# Designing an antibody against a DUF1161 domain-containing protein

The target is a DUF1161 domain-containing protein from Pseudomonadota.

Target sequence: MKKVLFAAGLMALAGSTFAAAKDCETLKSEIDAKIQAKGASSYTLEIVDKGSVTDRQVVGTCDGGTKEIVYQRN

Starting antibody Fv: VH: QVQLVQSGAEVKKPGASVKVSCKASGYTFTSYAINWVRQAPGQGLEWMGLIIPNNGKTNYAQKLQGRVTMTTDTSTSTAYMELRSLRSDDTAVYYCARQGSDPTFDYWGQGTLVTVSS VL: DIQMTQSPSSLSASVGDRVTITCKASQNLIIGPGWYQQKPGKAPKRLIYSADNLASGVPSRFSGSGSGTEFTLTISNLQPEDFATYYCQQGGSNSSTFGQGTKLEIK

This is the structural model for those sequences.
């Protein structure tokens, strides 16, 4: 939807600076691909509310910082 | 283009408080967390905490719990960090920084020198 | 928390050199650290995120690598503008932590 970049088209920019922060499902897929490219085979990624899980490593933040993606080795 | 512009330098006495502002422009303020990082003279970077403008939630470094308050005003796209009960070892440059989708900081304010001296 | 230990604390190099700065995490990092450049009187600037992704606008002579607990920043073909202090940083725990910094000076 390119919508009127000419009407609201004072949108800046390349680099997507004015886009909303990345949604969690997109980010999870990117992180999953990165971890698999390193040869990992048995893990789970979970989208959680920020700070709701303290015993796993955070690998990404999304939805304006309100959510995060946590890693668990299976 | 993304900019974070901070308030000017401050000189304080021990026991006082300081409140540093960080005005954001060039992006949707409520879509990114704002982190605060300080640097004492000649020292490294120390994370102080973050605030999520979307919902106002904060997470503070344990060392600073009870002394720091971070807030935002979404109508002016401004983040604030207040540090209370100042001590001489709080003398530092204070930075605000925007957090991207990975847990790193993609844009930084210019820094605010806070000097605490008797 | 996850502690980050940088080495060396300082190094001297000449224009055109290749230099390597190392950062060791106290536990495995799943995604890996960020790397930042800081010049005197200026805010840090992000160079690398997630161990090995080059940030937008950063010259390709900067690269990151490593996994697990050991990570490196490499600067190839060192330029006059690269003399600065470099920091690694992790954000995978509840708080973020930075390495102690590495000062890169011109010989």
């Amino acid at each position: 939807m390119k919508k009127v970049l000419f009407a609201a088209g004072l949108m800046a920019l390349a680099g997507s600076t004015f886009a909303a922060a990345k949604d969690c499902e997109t980010l999870k897929s990117e992180i999953d691909a990165k971890i698999q490219a390193k040869g990992a085979s048995s893990y789970t990624l979970e989208i959680v509310d920020k700070g709701s899980v303290t015993d796993r490593q955070v690998v990404g933040t999304c939805d304006g910082g309100t959510k995060e993606i946590v890693y668990q080795r299976n | 283009q993304v900019q974070l512009v901070q308030s000017g330098a401050e000189v304080k006495k021990p026991g006082a408080s300081v409140k540093v502002s960080c005005k954001a422009s060039g992006y949707t303020f409520t879509s990114y967390a704002i982190n605060w990082v300080r640097q004492a003279p000649g020292q490294g970077l120390e994370w102080m905490g973050l605030i999520i403008p979307n919902n106002g939630k904060t997470n503070y470094a344990q060392k600073l719990q009870g002394r720091v308050t971070m807030t935002t005003d979404t109508s002016t796209s401004t983040a604030y960090m207040e540090l209370r009960s100042l001590r001489s070892d709080d003398t530092a440059v204070y930075y605000c920084a925007r957090q991207g989708s990975d847990p790193t900081f993609d844009y930084w304010g210019q820094g605010t020198l806070v000097t605490v001296s008797s | 928390d996850i502690q980050m230990t940088q080495s060396p604390s300082s190094l001297s190099a000449s224009v055109g050199d290749r230099v390597t700065i190392t950062c060791k995490a106290s536990q495995n990092l799943i995604i890996g650290p960020g790397w930042y450049q800081q010049k005197p009187g200026k805010a840090p600037k992000r160079l690398i995120y997630s161990a090995d992704n080059l940030a937008s606008g950063v010259p390709s002579r900067f690269s990151g690598s490593g996994s697990g607990t050991e990570f490196t920043l490499t600067i190839s073909n060192l330029q006059p503008e690269d003399f600065a202090t470099y920091y690694c940083q992790q954000g995978g725990s509840n708080s973020s932590t930075f390495g102690q910094g590495t000062k890169l000076e011109i010989k």

Every structure here is a computed model of target and binder together, and every binding outcome is a prediction drawn from those models.

## Round 1: L:Ile31Leu

Problem: Binder residues carry H: (heavy) or L: (light) and are numbered sequentially along each chain; unprefixed residues are the target's. What does L:Ile31Leu do in CDR-L1?

Solution: The design is more likely to bind, by the model, and becomes the incumbent. Isoleucine rests against Val59, while leucine also reaches the helix residues Lys34 and Lys38. Branching farther from the backbone probably helps it span strand and helix. Elsewhere, L:Ser93 gains a backbone hydrogen bond to Lys50, and L:Ile30 stops packing against Gln57 and Val59.

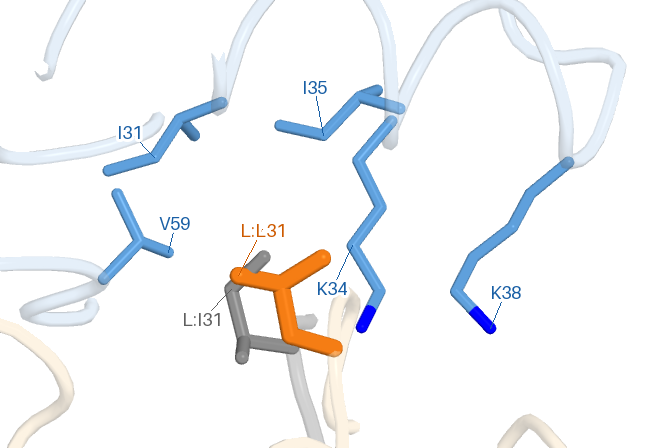
L:Ile31Leu near target Lys34, Lys38 and Val59, with the old side chain gray, the new one orange and target residues blue. In every panel, a dashed line is a polar contact in that particular model; a bond that most other predictions lack is treated as absent in the text.

## Round 2: L:Ser93Ile

Problem: How does L:Ser93Ile, a hydrophobic replacement in CDR-L3, fare?

Solution: The model rates it less likely to bind, so the incumbent stays. Serine hydrogen-bonds to Glu68 and the Val53 backbone, and its own backbone bonds to Lys50. Isoleucine loses all of these and only grazes Thr54, Arg56 and Val58. The site appears to suit a small hydroxyl.

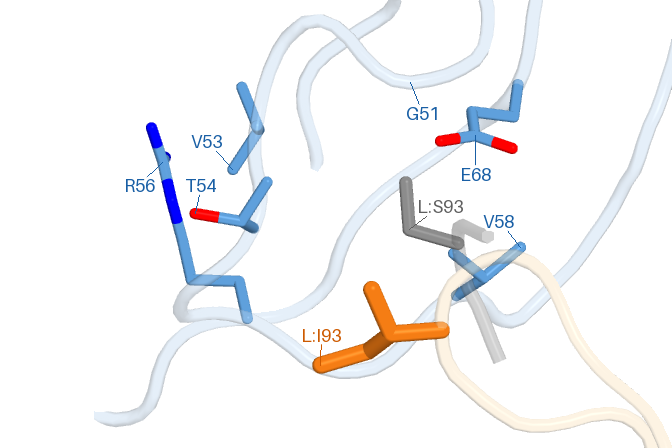
L:Ser93Ile among target Val53, Thr54, Arg56, Val58 and Glu68.

## Round 3: H:Gln99Glu and L:Leu31Ile

Problem: What happens with H:Gln99Glu in CDR-H3 and the reversion L:Leu31Ile?

Solution: Predicted binding becomes less likely, and neither is kept. Where glutamine only brushes Thr61, glutamate hydrogen-bonds to it and forms a salt bridge with Lys50. But L:Ile31 gives up Lys38, and L:Ser93 loses its bond to Lys50. Round 1 makes the reversion a suspect, though the glutamate's own effect is unknown.

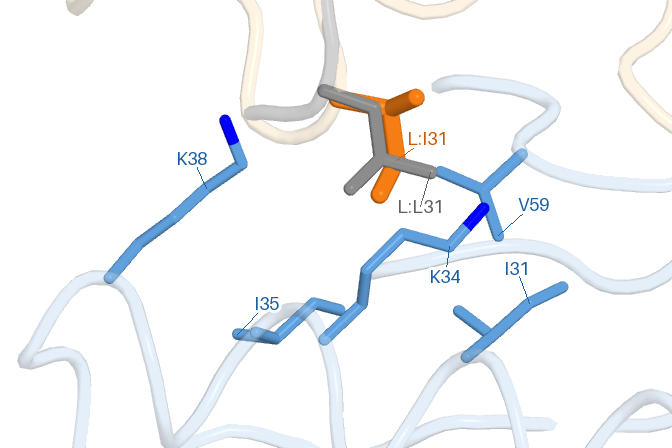
L:Leu31Ile beside target Lys34, Lys38 and Val59.

## Round 4: H:Asn55Ser and L:Gly92Tyr

Problem: What comes of H:Asn55Ser in CDR-H2 with L:Gly92Tyr in CDR-L3?

Solution: This pair is less likely to bind in the model and is dropped. Glycine has only faint contact with Lys50 and Val58, whereas tyrosine lies along Gln57, Val58 and Val59. Meanwhile H:Ser55 loses asparagine's light touch on Thr66, H:Leu50 leaves Lys50, and H:Ile52 leaves Thr66. The new aromatic packing may not repay those heavy-chain losses.

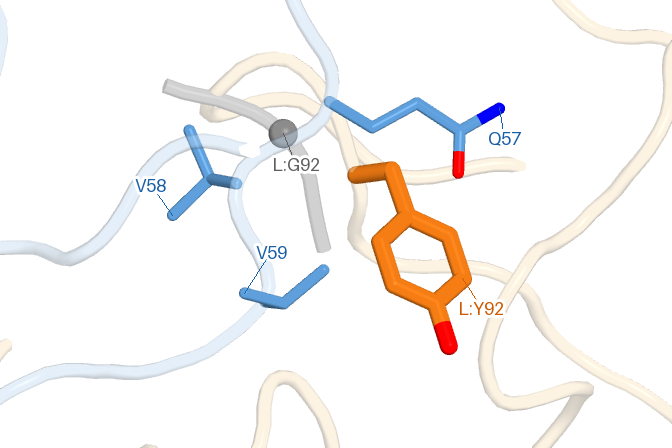
L:Gly92Tyr with target Gln57, Val58 and Val59.

## Round 5: H:Ser31Thr and H:Ser101Met

Problem: How do H:Ser31Thr in CDR-H1 and H:Ser101Met in CDR-H3 compare with the incumbent?

Solution: By the model, they are less likely to bind, and the incumbent holds. Threonine firms up a marginal contact with Ala21. Methionine preserves the backbone pairing with Thr61 but trades serine's packing on Leu27 for Lys22. Losing Leu27 may matter, although the two replacements cannot be separated.

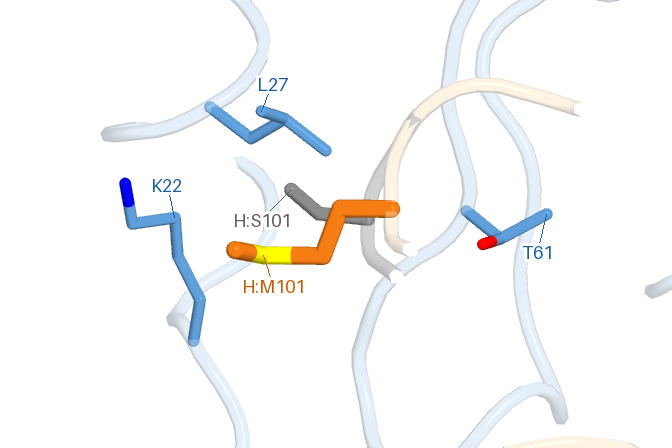
H:Ser101Met near target Lys22, Leu27 and Thr61.

## Round 6: L:Leu29Ser

Problem: What is the effect of L:Leu29Ser in CDR-L1?

Solution: Binding is predicted to be less likely, so leucine stays. Both residues merely skim Gln57, and the contacts offer little explanation beyond H:Tyr32 losing Ala21 on the other chain. Leucine might help support the loop's shape.

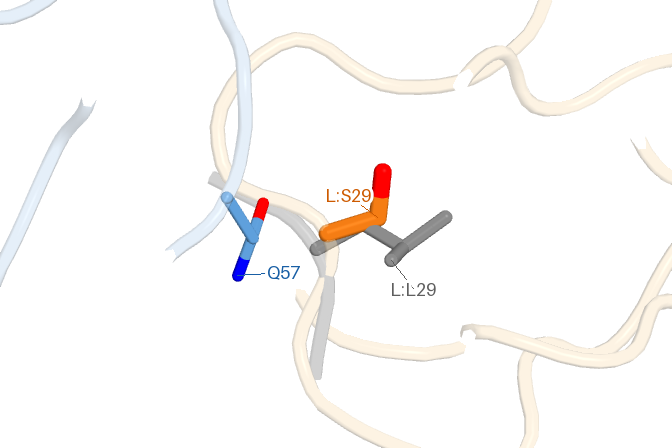
L:Leu29Ser beside target Gln57.

## Round 7: L:Asn28Met and L:Gly92Thr

Problem: What follows from L:Asn28Met in CDR-L1 together with L:Gly92Thr?

Solution: The model finds this design far less likely to bind, and it is set aside. Methionine retains asparagine's backbone bond to Gln57, threonine only brushes Arg56 and Val58, and L:Ser93 loses its bond to Lys50. These modest shifts hardly explain so large a drop. The loop may need glycine's flexibility at L:92, but neither replacement there is tested alone.

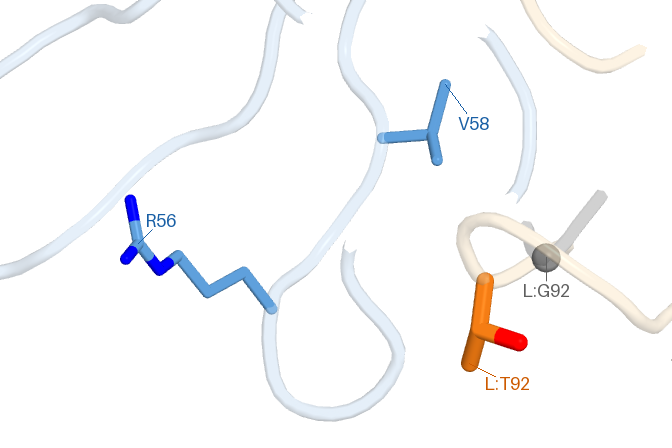
L:Gly92Thr near target Arg56 and Val58.

## Round 8: H:Ser31Asn and H:Ser101Asn

Problem: How does the design respond to H:Ser31Asn and H:Ser101Asn?

Solution: It is more likely to bind, according to the model, and both replacements join the incumbent. H:Asn31 turns a marginal position into one that packs against Ala21 and hydrogen-bonds to the Ala19 backbone. H:Asn101 keeps Leu27 and the backbone pairing with Thr61, adding Lys22 packing and a side-chain bond to the Thr61 backbone. Amides suit exposed backbone, which may explain the pair's shared gain.

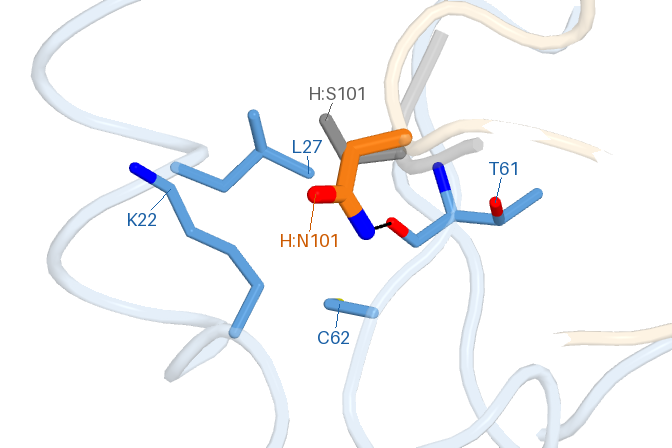
H:Ser101Asn among target Lys22, Leu27, Thr61 and Cys62.

## Round 9: L:Tyr49His and L:Asp52Glu

Problem: What do L:Tyr49His in the framework and L:Asp52Glu in CDR-L2 do?

Solution: The modelled likelihood of binding is about the same, and the incumbent remains. Histidine, like tyrosine, scarcely reaches Lys34. Glutamate forms the same salt bridge with Lys38 as aspartate, suggesting that either acid can serve.

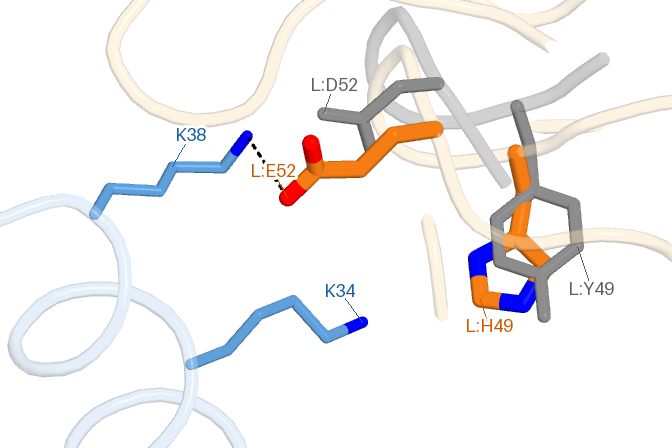
L:Asp52Glu and L:Tyr49His with target Lys34 and Lys38.

## Round 10: H:Leu50Gly and L:Leu31Ile

Problem: What results from H:Leu50Gly in CDR-H2 plus L:Leu31Ile?

Solution: This design is far less likely to bind, by the model, and is discarded. Glycine has no side chain to replace leucine's packing against Lys50. L:Ile31 holds Val59 but lets go of Ile35 and Lys38. H:Asn31 also loses Ala19, and H:Asn101 loses Lys22. Thinning both chains' contacts at once plausibly accounts for the size of the fall.

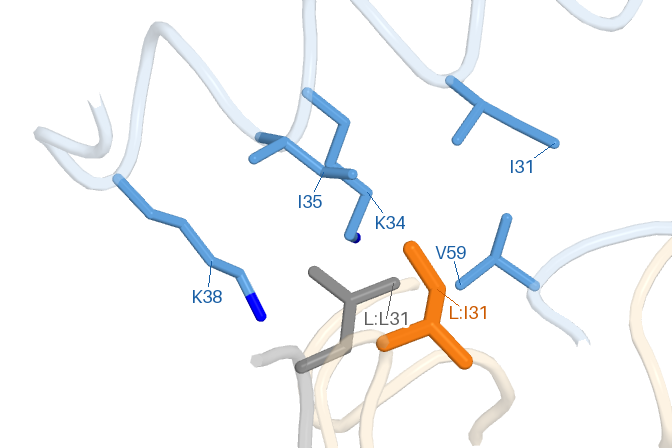
L:Leu31Ile near target Ile35, Lys38 and Val59.

## Round 11: L:Ser93Ile

Problem: How does L:Ser93Ile fare on the current incumbent?

Solution: Once again the model makes it less likely to bind, and serine stays. Isoleucine now packs against Thr54 and Arg56, but gives up hydrogen bonds to Lys50, Glu68 and the Gly51 backbone. Even this closer packing seems a poor exchange for the polar network.

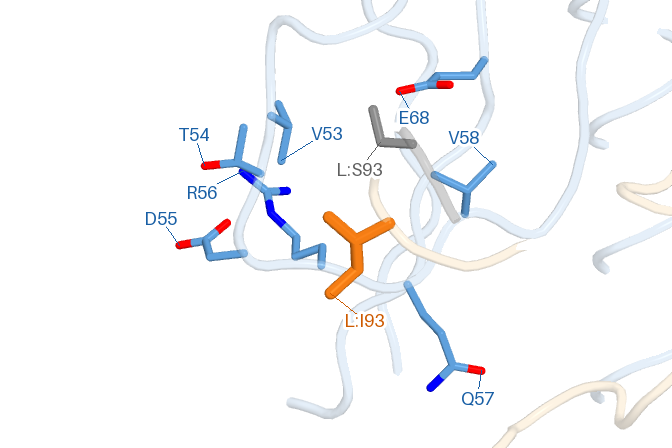
L:Ser93Ile with target Thr54, Arg56 and Glu68.

## Round 12: L:Ile30Trp

Problem: What does the bulkier L:Ile30Trp do in CDR-L1?

Solution: Binding becomes far less likely in the model, so isoleucine is retained. It fits against Ile35 on the helix and Tyr71 on a strand. Tryptophan keeps Tyr71 and the backbone bond to Gln57, but packs against Gln57 instead of Ile35, while L:Leu31 shifts off Lys38. The rigid ring is probably too large for this hydrophobic niche.

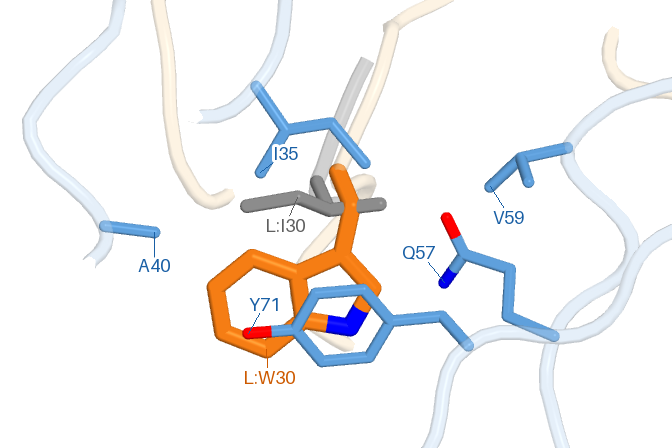
L:Ile30Trp among target Ile35, Gln57, Val59 and Tyr71.

## Round 13: H:Pro103Asn

Problem: What changes with H:Pro103Asn in CDR-H3?

Solution: The model judges it more likely to bind, making it the incumbent. Proline sits against Gly60, whereas asparagine hydrogen-bonds to Thr61, and H:Gln99 now does too. H:Gly100 loses its backbone bond to Thr61, and L:Leu31 loses Lys38. Removing proline's ring may let the loop aim its polar side chains at the threonine.

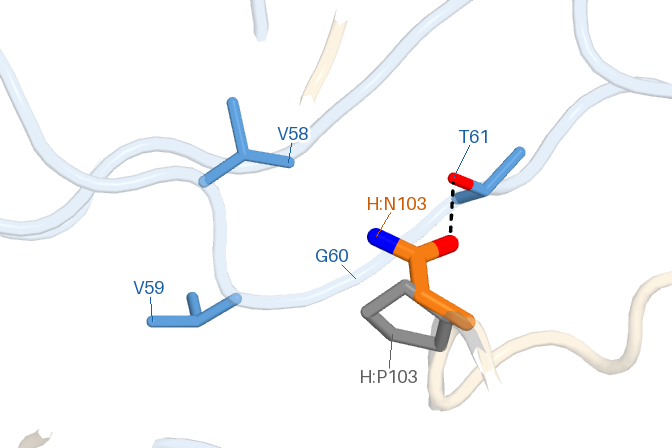
H:Pro103Asn beside target Gly60 and Thr61.

## Round 14: H:Asn101Gly

Problem: What happens when H:Asn101Gly removes a CDR-H3 side chain?

Solution: The design is predicted to be less likely to bind, and asparagine stays. Backbone pairing with Thr61 survives, but the side-chain bond and the packing against Lys22 and Leu27 vanish. The binder shifts on the target, also losing the H:Asn31 bond to Ala19, H:Leu50 packing on Lys50 and the L:Asp52 salt bridge. H:Asn101 therefore seems to help fix the whole pose.

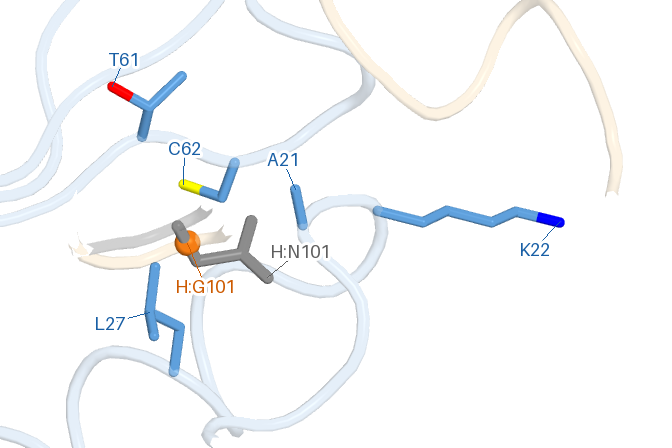
H:Asn101Gly near target Lys22, Leu27 and Thr61.

## Round 15: H:Asn31Trp and L:Leu29Phe

Problem: How do two aromatic replacements, H:Asn31Trp and L:Leu29Phe, perform?

Solution: By the model, the design is about as likely to bind as the incumbent, which stays. Tryptophan exchanges the hydrogen bond to Ala19 for packing across Ala19, Ala20 and Ala21, possibly an even trade. Phenylalanine, like leucine, hardly meets Gln57.

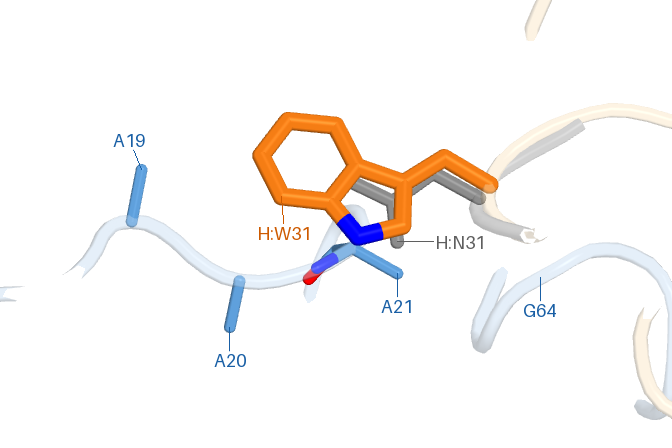
H:Asn31Trp with target Ala19, Ala20 and Ala21.

## The best design

The best design carries L:Ile31Leu, H:Ser31Asn, H:Ser101Asn and H:Pro103Asn. The model is confident in its interface and rates it far more likely to bind than the starting antibody.

Final sequence: VH: QVQLVQSGAEVKKPGASVKVSCKASGYTFTNYAINWVRQAPGQGLEWMGLIIPNNGKTNYAQKLQGRVTMTTDTSTSTAYMELRSLRSDDTAVYYCARQGNDNTFDYWGQGTLVTVSS VL: DIQMTQSPSSLSASVGDRVTITCKASQNLILGPGWYQQKPGKAPKRLIYSADNLASGVPSRFSGSGSGTEFTLTISNLQPEDFATYYCQQGGSNSSTFGQGTKLEIK

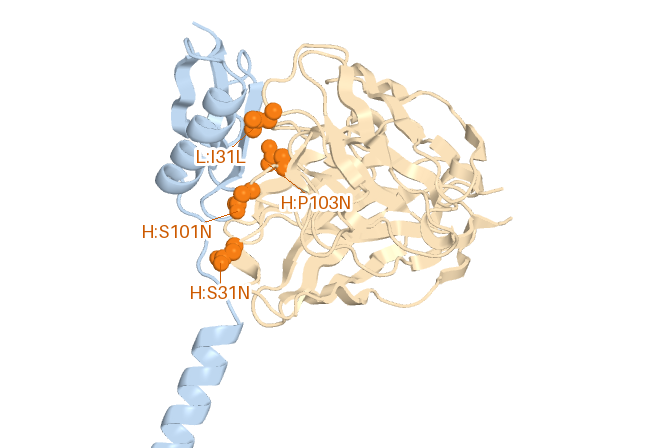
The whole final complex, with the target pale blue, the binder pale orange and side chains that differ from the start as orange spheres.

## What this target wants

The predictions favor polar partners for Thr61: asparagine at H:101 and H:103, joined by H:Gln99. They also favor a small hydroxyl at L:93, whose residue bonds with Lys50, Gly51 and Glu68. An acid at L:52 pairs with Lys38, and either asparagine or tryptophan at H:31 appears to suit the alanine loop.

For packing, they favor medium aliphatic side chains: L:Ile30 against Ile35 and Tyr71, L:Leu31 on Val59, and H:Leu50 and H:Ile52 against Lys50. The backbones of L:28 and L:30 hold Gln57.

The predictions disfavor tryptophan at L:30, isoleucine at L:31 or L:93, serine at L:29 and glycine at H:101. Replacing L:Gly92 or stripping H:Leu50 also looks risky, though the evidence comes only from paired replacements.